The target is a bacterial 8-oxo-dGTP diphosphatase: MENGKLRICEEFEKLNIPHWIKPTPFLTVDGIVKIFAPEFKGIVLIKRKNPPLGFALPGGFVDYGENVENALKREMKEEINLDVKIEKLLGVYSNPNRDPRMHTASAVFVCSANALPKAGDDAKETFVFKLEDIPFKELVFDHSTILKDFISMI

The starting design is an 86-residue minibinder: GKLRIIVEHDPERSSVSVIVERDPPDPNETDEEHARRYEENEREYLRALDELYAILREAKAAGNLREMAETVQAIPASLYAMYKDR

This is the structural model for those sequences.
Amino acid sequence: MENGKLRICEEFEKLNIPHWIKPTPFLTVDGIVKIFAPEFKGIVLIKRKNPPLGFALPGGFVDYGENVENALKREMKEEINLDVKIEKLLGVYSNPNRDPRMHTASAVFVCSANALPKAGDDAKETFVFKLEDIPFKELVFDHSTILKDFISMI
Amino acid sequence: GKLRIIVEHDPERSSVSVIVERDPPDPNETDEEHARRYEENEREYLRALDELYAILREAKAAGNLREMAETVQAIPASLYAMYKDR
């Protein structure tokens, strides 16, 4: 477990820092992107280059001044080069320990696209998995929980 | 690229800020070099955090609310700088 997040929490408690000074968690988005070409092929996962190493849903930080839907669409273009259709908000996943690097909360969307992820540097790190082939033991963050929730609802 | 986080502290003005510098990506970097660079960047982040913590500690002891707030605000910037890229 990386020490940066835990040290910050410990120092704030030790110093009794007033609540109005403390920062809020970072807001992120993640997409469960269903690929149809033309029938359902699976969902998109990326292979991370940085710790925590493993597979993750495509996503990223919400920029200041950006709403979560636009952040999701922007991140899907950046990470998997797809224009996605948002179908629904699956939920907000906010366990303080979900991200070992920092305190984050994620708004997770179910999305669809009618194309395979395109070739490029990011494409060699992008995979489409059938639901039965999802590598749950290699998922990082809380993405195994998120995908189990998704599967239970379909 | 190599990450540098420069903590600027002006006690006379009660100001604390962070300047973030990151070298361009090296297209010839091997996976092993990338992992080592990431570890070096993480050490740089932790060094900057230690410096910010020391400033915060002194500001709290002095009751300097402005310096406390500026120091605390610099922590998210350092986190973002280190971890924003996937």

The binder meets the target with two helices and a terminal loop. Its first helix runs along target R7, E11 and L15 and reaches the loop bearing N50 and P51. Its second covers a largely hydrophobic surface that includes target I8, F12, I21, P23, F26, F61 and M102. All structures and binding effects described here are computed, and none is measured. Mutations always refer to the binder.

## Trial 1: E42M

Binder E42, in the first helix, only grazes target E2. With E42M in place, predicted binding is about the same as for the starting design. The methionine finds no lasting contact, suggesting that this position contributes little, and the mutation is not kept.

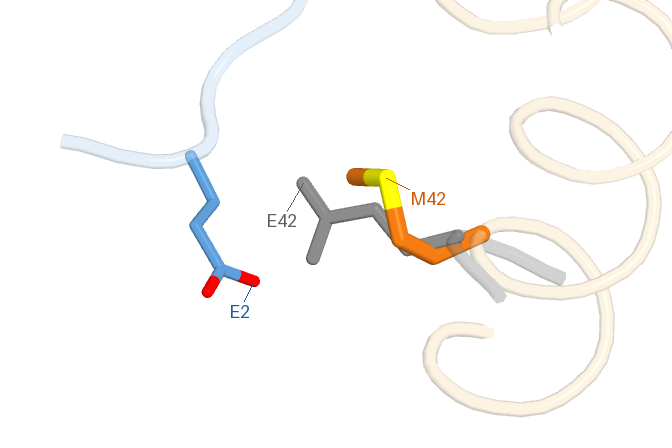
E42M near target E2, with the old side chain in gray, the new one in orange and target residues in blue. Here and below, any dashes link polar atoms that lie close in one sampled model; the text goes by what most predictions agree on, which may be fewer bonds.

## Trial 2: Y53N

Binder Y53, also in the first helix, rests against target E11. Following Y53N, predicted binding is reduced, and the starting design stands. The variant cannot be placed confidently on the target, but a small polar amide is plausibly a poor substitute for a broad aromatic face.

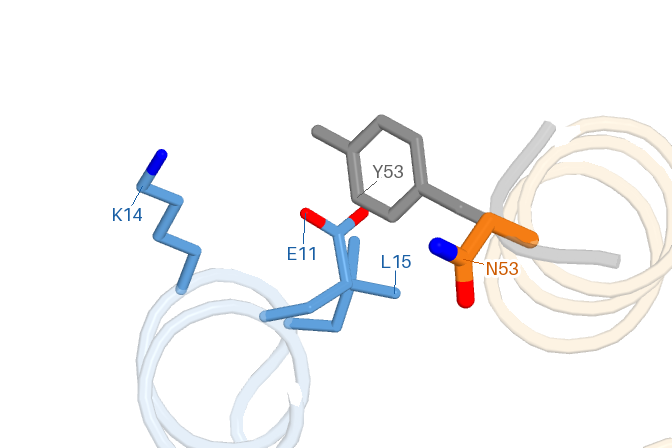
Y53N with target E11, K14 and L15.

## Trial 3: P76R

Binder P76, in the second helix, lies against target P23 and F26. Adding P76R is predicted to make binding much tighter. Arginine keeps the F26 contact and forms a hydrogen bond to the backbone of target T24. Proline has no hydrogen-bond donor and tends to strain helices, so both the new bond and a more regular helix may help. The variant becomes the best design so far.

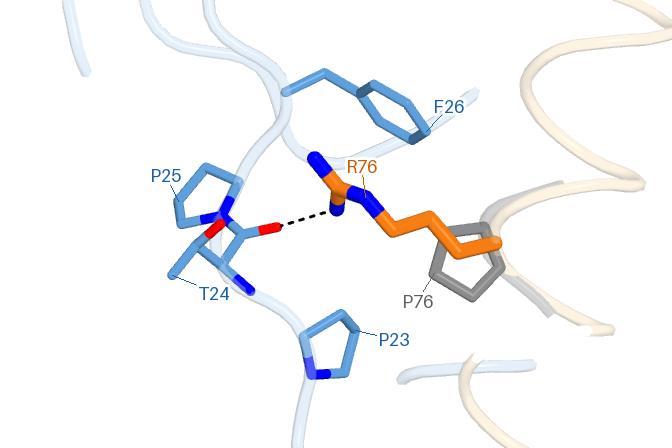
P76R with target P23, T24, P25 and F26.

## Trial 4: L79I and Y83D

In the second helix, binder L79 touches target I8, F26 and M102, while Y83 lies against R101 and M102. Predicted affinity worsens with L79I and Y83D, and both are discarded. Isoleucine retains leucine's partners, whereas aspartate reaches only R101. Lost coverage of M102 could be responsible, as could a β-branched residue in the helix.

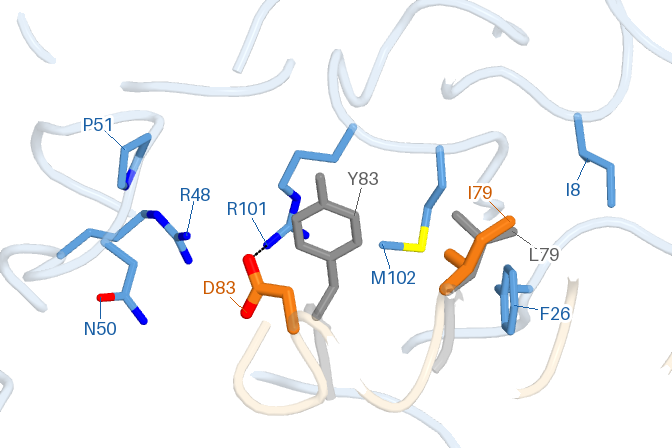
L79I and Y83D with target I8, F26, R101 and M102 among the surrounding residues.

## Trial 5: Y53D and R86Q

Binder Y53 now contacts target R7, I8 and E11 and hydrogen-bonds to the I8 backbone. The terminal R86 lies against target G59 and G60, with hydrogen bonds to R48 and G59. With Y53D and R86Q in place, predicted binding is far weaker than for the best design so far, and neither is kept. No reliable pose emerges. Replacing a ring with a negative charge beside E11 is probably unfavorable, although losing the arginine may also matter.

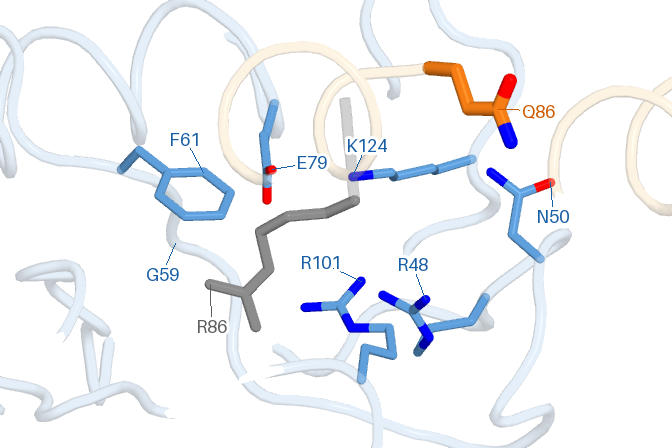
R86Q, laid onto the earlier design's pose, near target R48, N50, G59 and E79.

## Trial 6: Y53F and L79Q

Binder Y53 again starts on target R7, I8 and E11, and L79 on I8, F26 and M102. Following Y53F and L79Q, predicted binding is enhanced, and both are carried forward. Phenylalanine contacts I8, E11 and F12, while glutamine keeps I8 and F26. The tyrosine's hydrogen bond appears dispensable when the ring remains, but the gain cannot be assigned to either mutation alone.

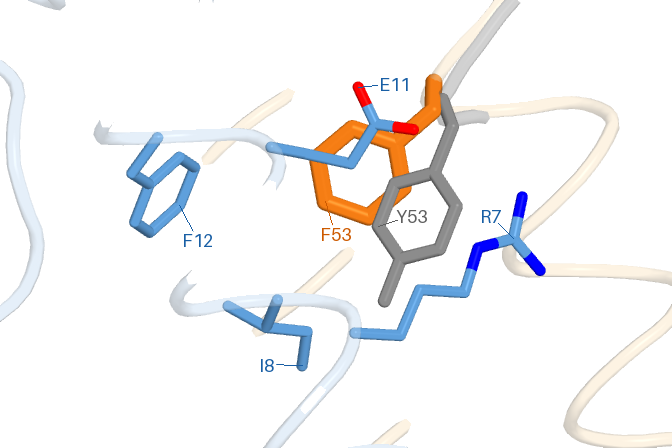
Y53F with target R7, I8, E11 and F12.

## Trial 7: Y45H and Y83N

Binder Y45, in the first helix, brushes target G4 and I8, and Y83 rests on R101 and M102. Adding Y45H and Y83N should make binding little different, so the best design so far is unchanged. Histidine makes no persistent contact. Asparagine keeps both of Y83's partners and hydrogen-bonds to R101 through its own backbone, suggesting that position 83 can do without a ring.

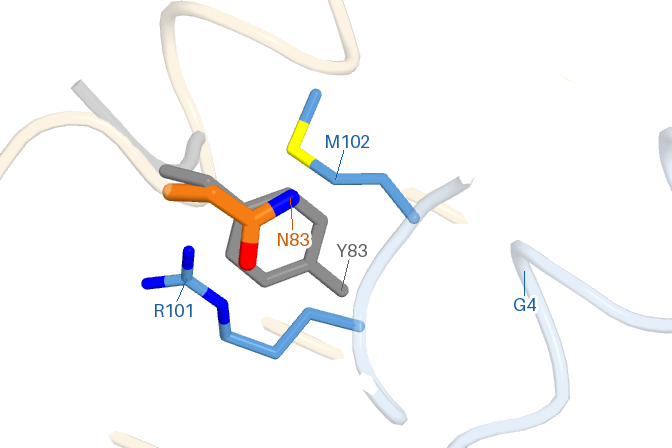
Y83N with target G4, R101 and M102.

## Trial 8: Y45W and R57Q

Binder Y45 still only skims target G4 and I8. Farther along the helix, R57 forms a salt bridge with target E11 and touches L15. Predicted affinity improves with Y45W and R57Q, and both are retained. Tryptophan settles onto G4 and I8, while glutamine hydrogen-bonds to E11 and keeps L15. Binder Q79 also shifts from I8 and F26 to M102 and a hydrogen bond with the R101 backbone. The larger ring may fill the space left by glycine's lack of a side chain, though its contribution is not isolated.

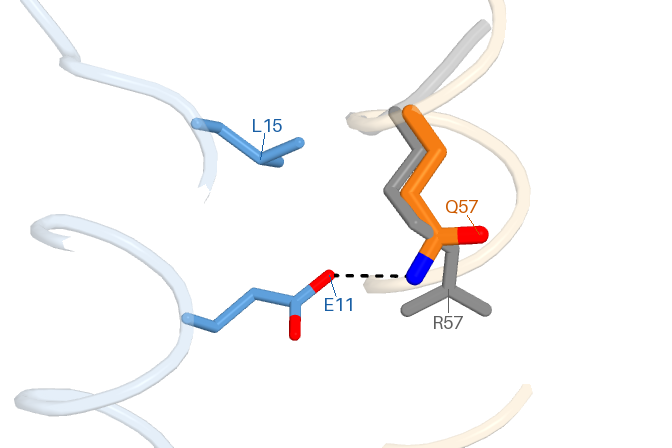
R57Q with target E11 and L15.

## Trial 9: H34D and Y38R

Early in the first helix, binder H34 hydrogen-bonds to target N50, and Y38 lies against N50 and P51. With H34D and Y38R in place, predicted binding is far weaker, and the pair is dropped. Aspartate loses hold of the target, while arginine keeps tyrosine's partners and adds hydrogen bonds to N50 and the K49 backbone. The contacts do not readily explain so large a loss.

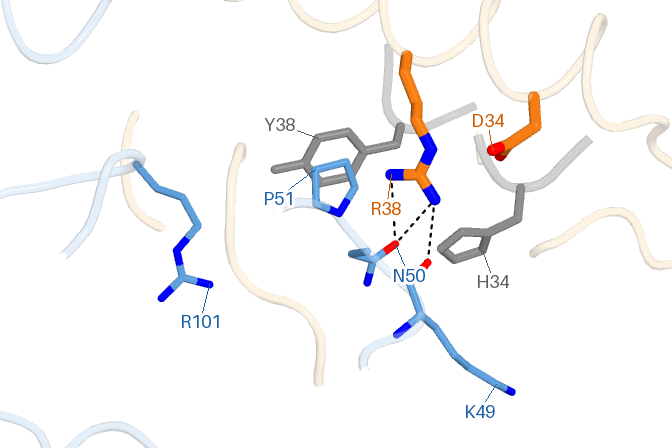
H34D and Y38R with target K49, N50, P51 and R101.

## Trial 10: E39L and K84I

Binder E39, in the first helix, has marginal contact with target M1, as does K84, in the second, with F61. Following E39L and K84I, predicted binding is reduced, and neither is kept. Leucine remains unengaged, while isoleucine reaches F26, F61 and M102. It may crowd its neighbors, since binder Y80 loses F26 and Q79 loses both M102 and its bond to R101.

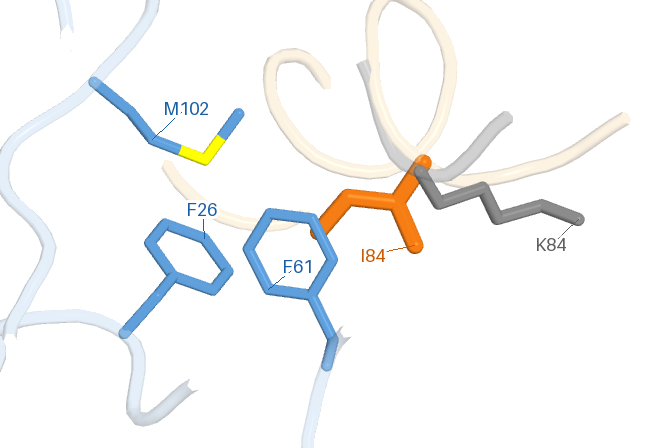
K84I with target F26, F61 and M102.

## Trial 11: L46W and R76W

Binder L46, in the first helix, touches target E2. Binder R76 lies on P23 and F26 and bonds to the T24 backbone. Adding L46W and R76W should make binding much weaker, so both are set aside. W46 spreads over target E2, N3, G4 and R7, and W76 preserves arginine's contacts, including the hydrogen bond. These contacts leave the loss unexplained, although the added bulk may disturb the fit, as Q79 again loses its bond to R101.

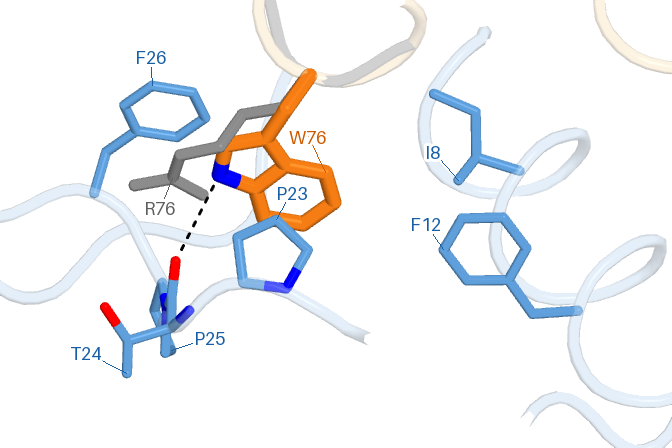
R76W with target I8, F12, P23, T24, P25 and F26.

## Trial 12: R76L

Binder R76, with its contacts to target P23, T24 and F26, now changes alone. Predicted affinity worsens with R76L, and arginine stays. Leucine covers P23 and F26 but cannot donate a side-chain hydrogen bond to T24. That bond probably helps, though the tryptophan variant cautions that it is no guarantee.

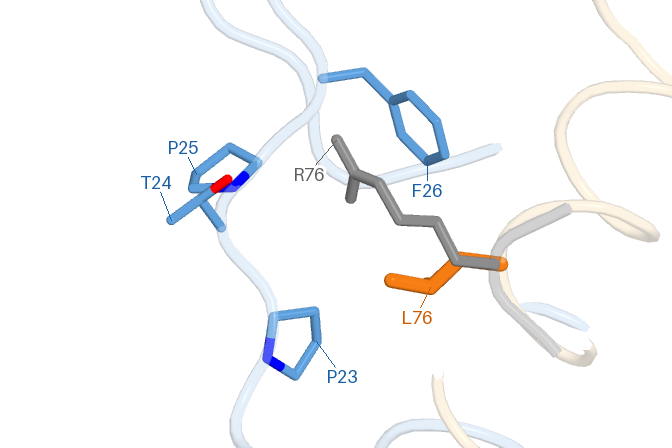
R76L with target P23, T24, P25 and F26.

## Trial 13: Q79R

Binder Q79 touches target M102 and hydrogen-bonds to the R101 backbone. With Q79R in place, predicted binding is far weaker, and glutamine stays. Arginine preserves the bond but moves off M102 and onto R101. Bringing two positive side chains together is a likely cost that neutral residues avoid.

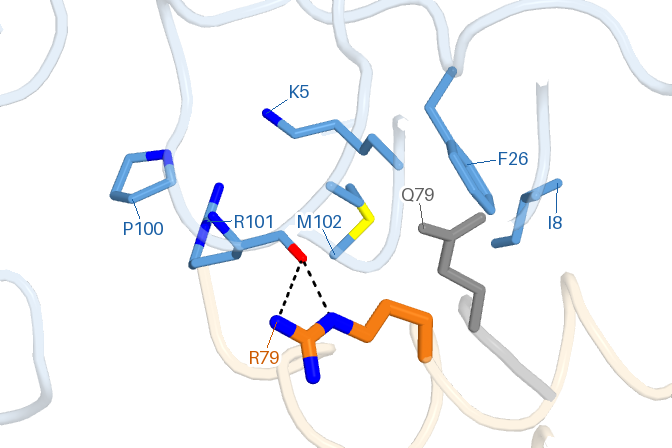
Q79R with target K5, I8, F26, P100, R101 and M102.

## Trial 14: Q57D and K60M

Binder Q57 hydrogen-bonds to target E11, and K60 to the backbones of L15 and N16; both also touch L15. Following Q57D and K60M, predicted binding is greatly reduced, and both are discarded. Aspartate brings a like charge close to E11, while methionine keeps the L15 contact without lysine's hydrogen bonds. Either change could account for the loss.

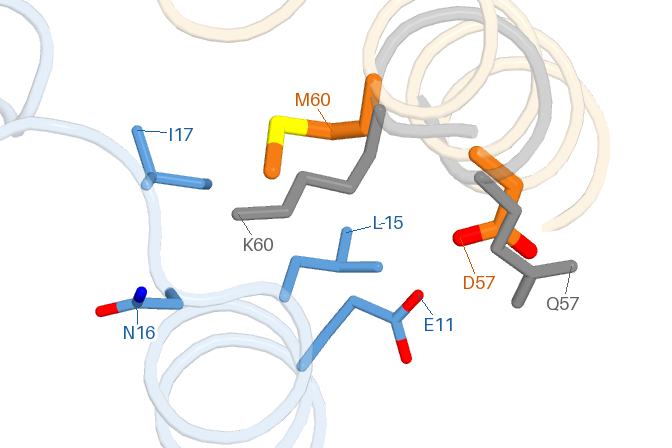
Q57D and K60M with target E11, L15, N16 and I17.

## Trial 15: H34R and F53L

Binder H34 bonds to target N50, and F53 spans R7, I8 and E11. Adding H34R and F53L should make binding weaker, so neither is kept. Arginine lies against K49 without the N50 bond, and leucine touches only E11. Both the missing bond and the reduced coverage may contribute.

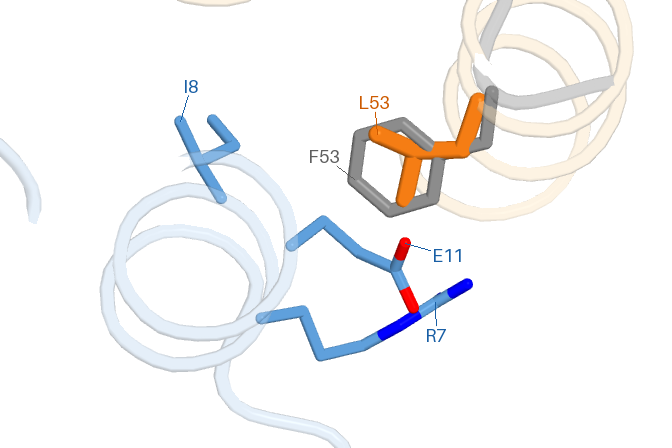
F53L with target R7, I8 and E11.

## Trial 16: W45Y and F53L

Binder W45 covers target G4 and I8, beside F53 on R7, I8 and E11. Predicted affinity worsens with W45Y and F53L, and both are dropped. Tyrosine only grazes I8, leucine reaches just R7 and E11, and binder Q79 loses its bond to R101. Poorer coverage of I8 is a plausible cause, and one shared by both F53L variants.

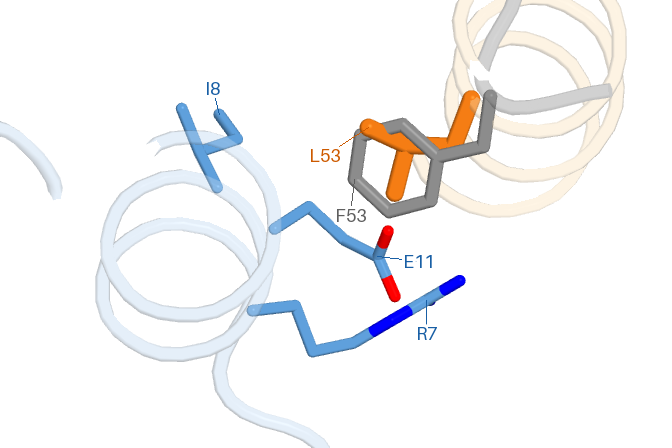
F53L, from the variant that also carries W45Y, with target R7, I8 and E11.

## The resulting design

The best design overall comes from trial 8 and carries Y45W, Y53F, R57Q, P76R and L79Q. It has a confidently modelled interface and is predicted to bind far better than the starting design.

Its sequence is: GKLRIIVEHDPERSSVSVIVERDPPDPNETDEEHARRYEENEREWLRALDELFAILQEAKAAGNLREMAETVQAIRASQYAMYKDR

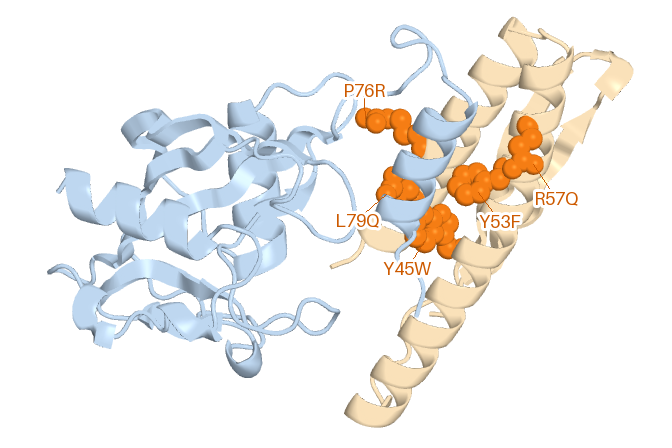
The final complex, with the target in pale blue, the binder in pale orange and the side chains that differ from the start as orange spheres.

Along the target helix bearing G4, I8 and E11, the predictions favor large aromatic residues at binder positions 45 and 53, a neutral hydrogen-bonding residue at 57 and lysine at 60. On the second binder helix, they favor arginine at 76, which covers target F26 while bonding to T24, and glutamine at 79 beside target R101 and M102. Binder H34 and Y38 appear worth preserving against the target's N50 loop. Binder L56, M68, V72, I75 and Y80 supply hydrophobic contacts, though they are never varied.

The predictions argue against smaller residues at 53, negative charge near target E11 and positive charge at 79. Extra bulk at 46, 76 or 84 also appears only in variants with weaker predicted binding, despite the contacts it adds.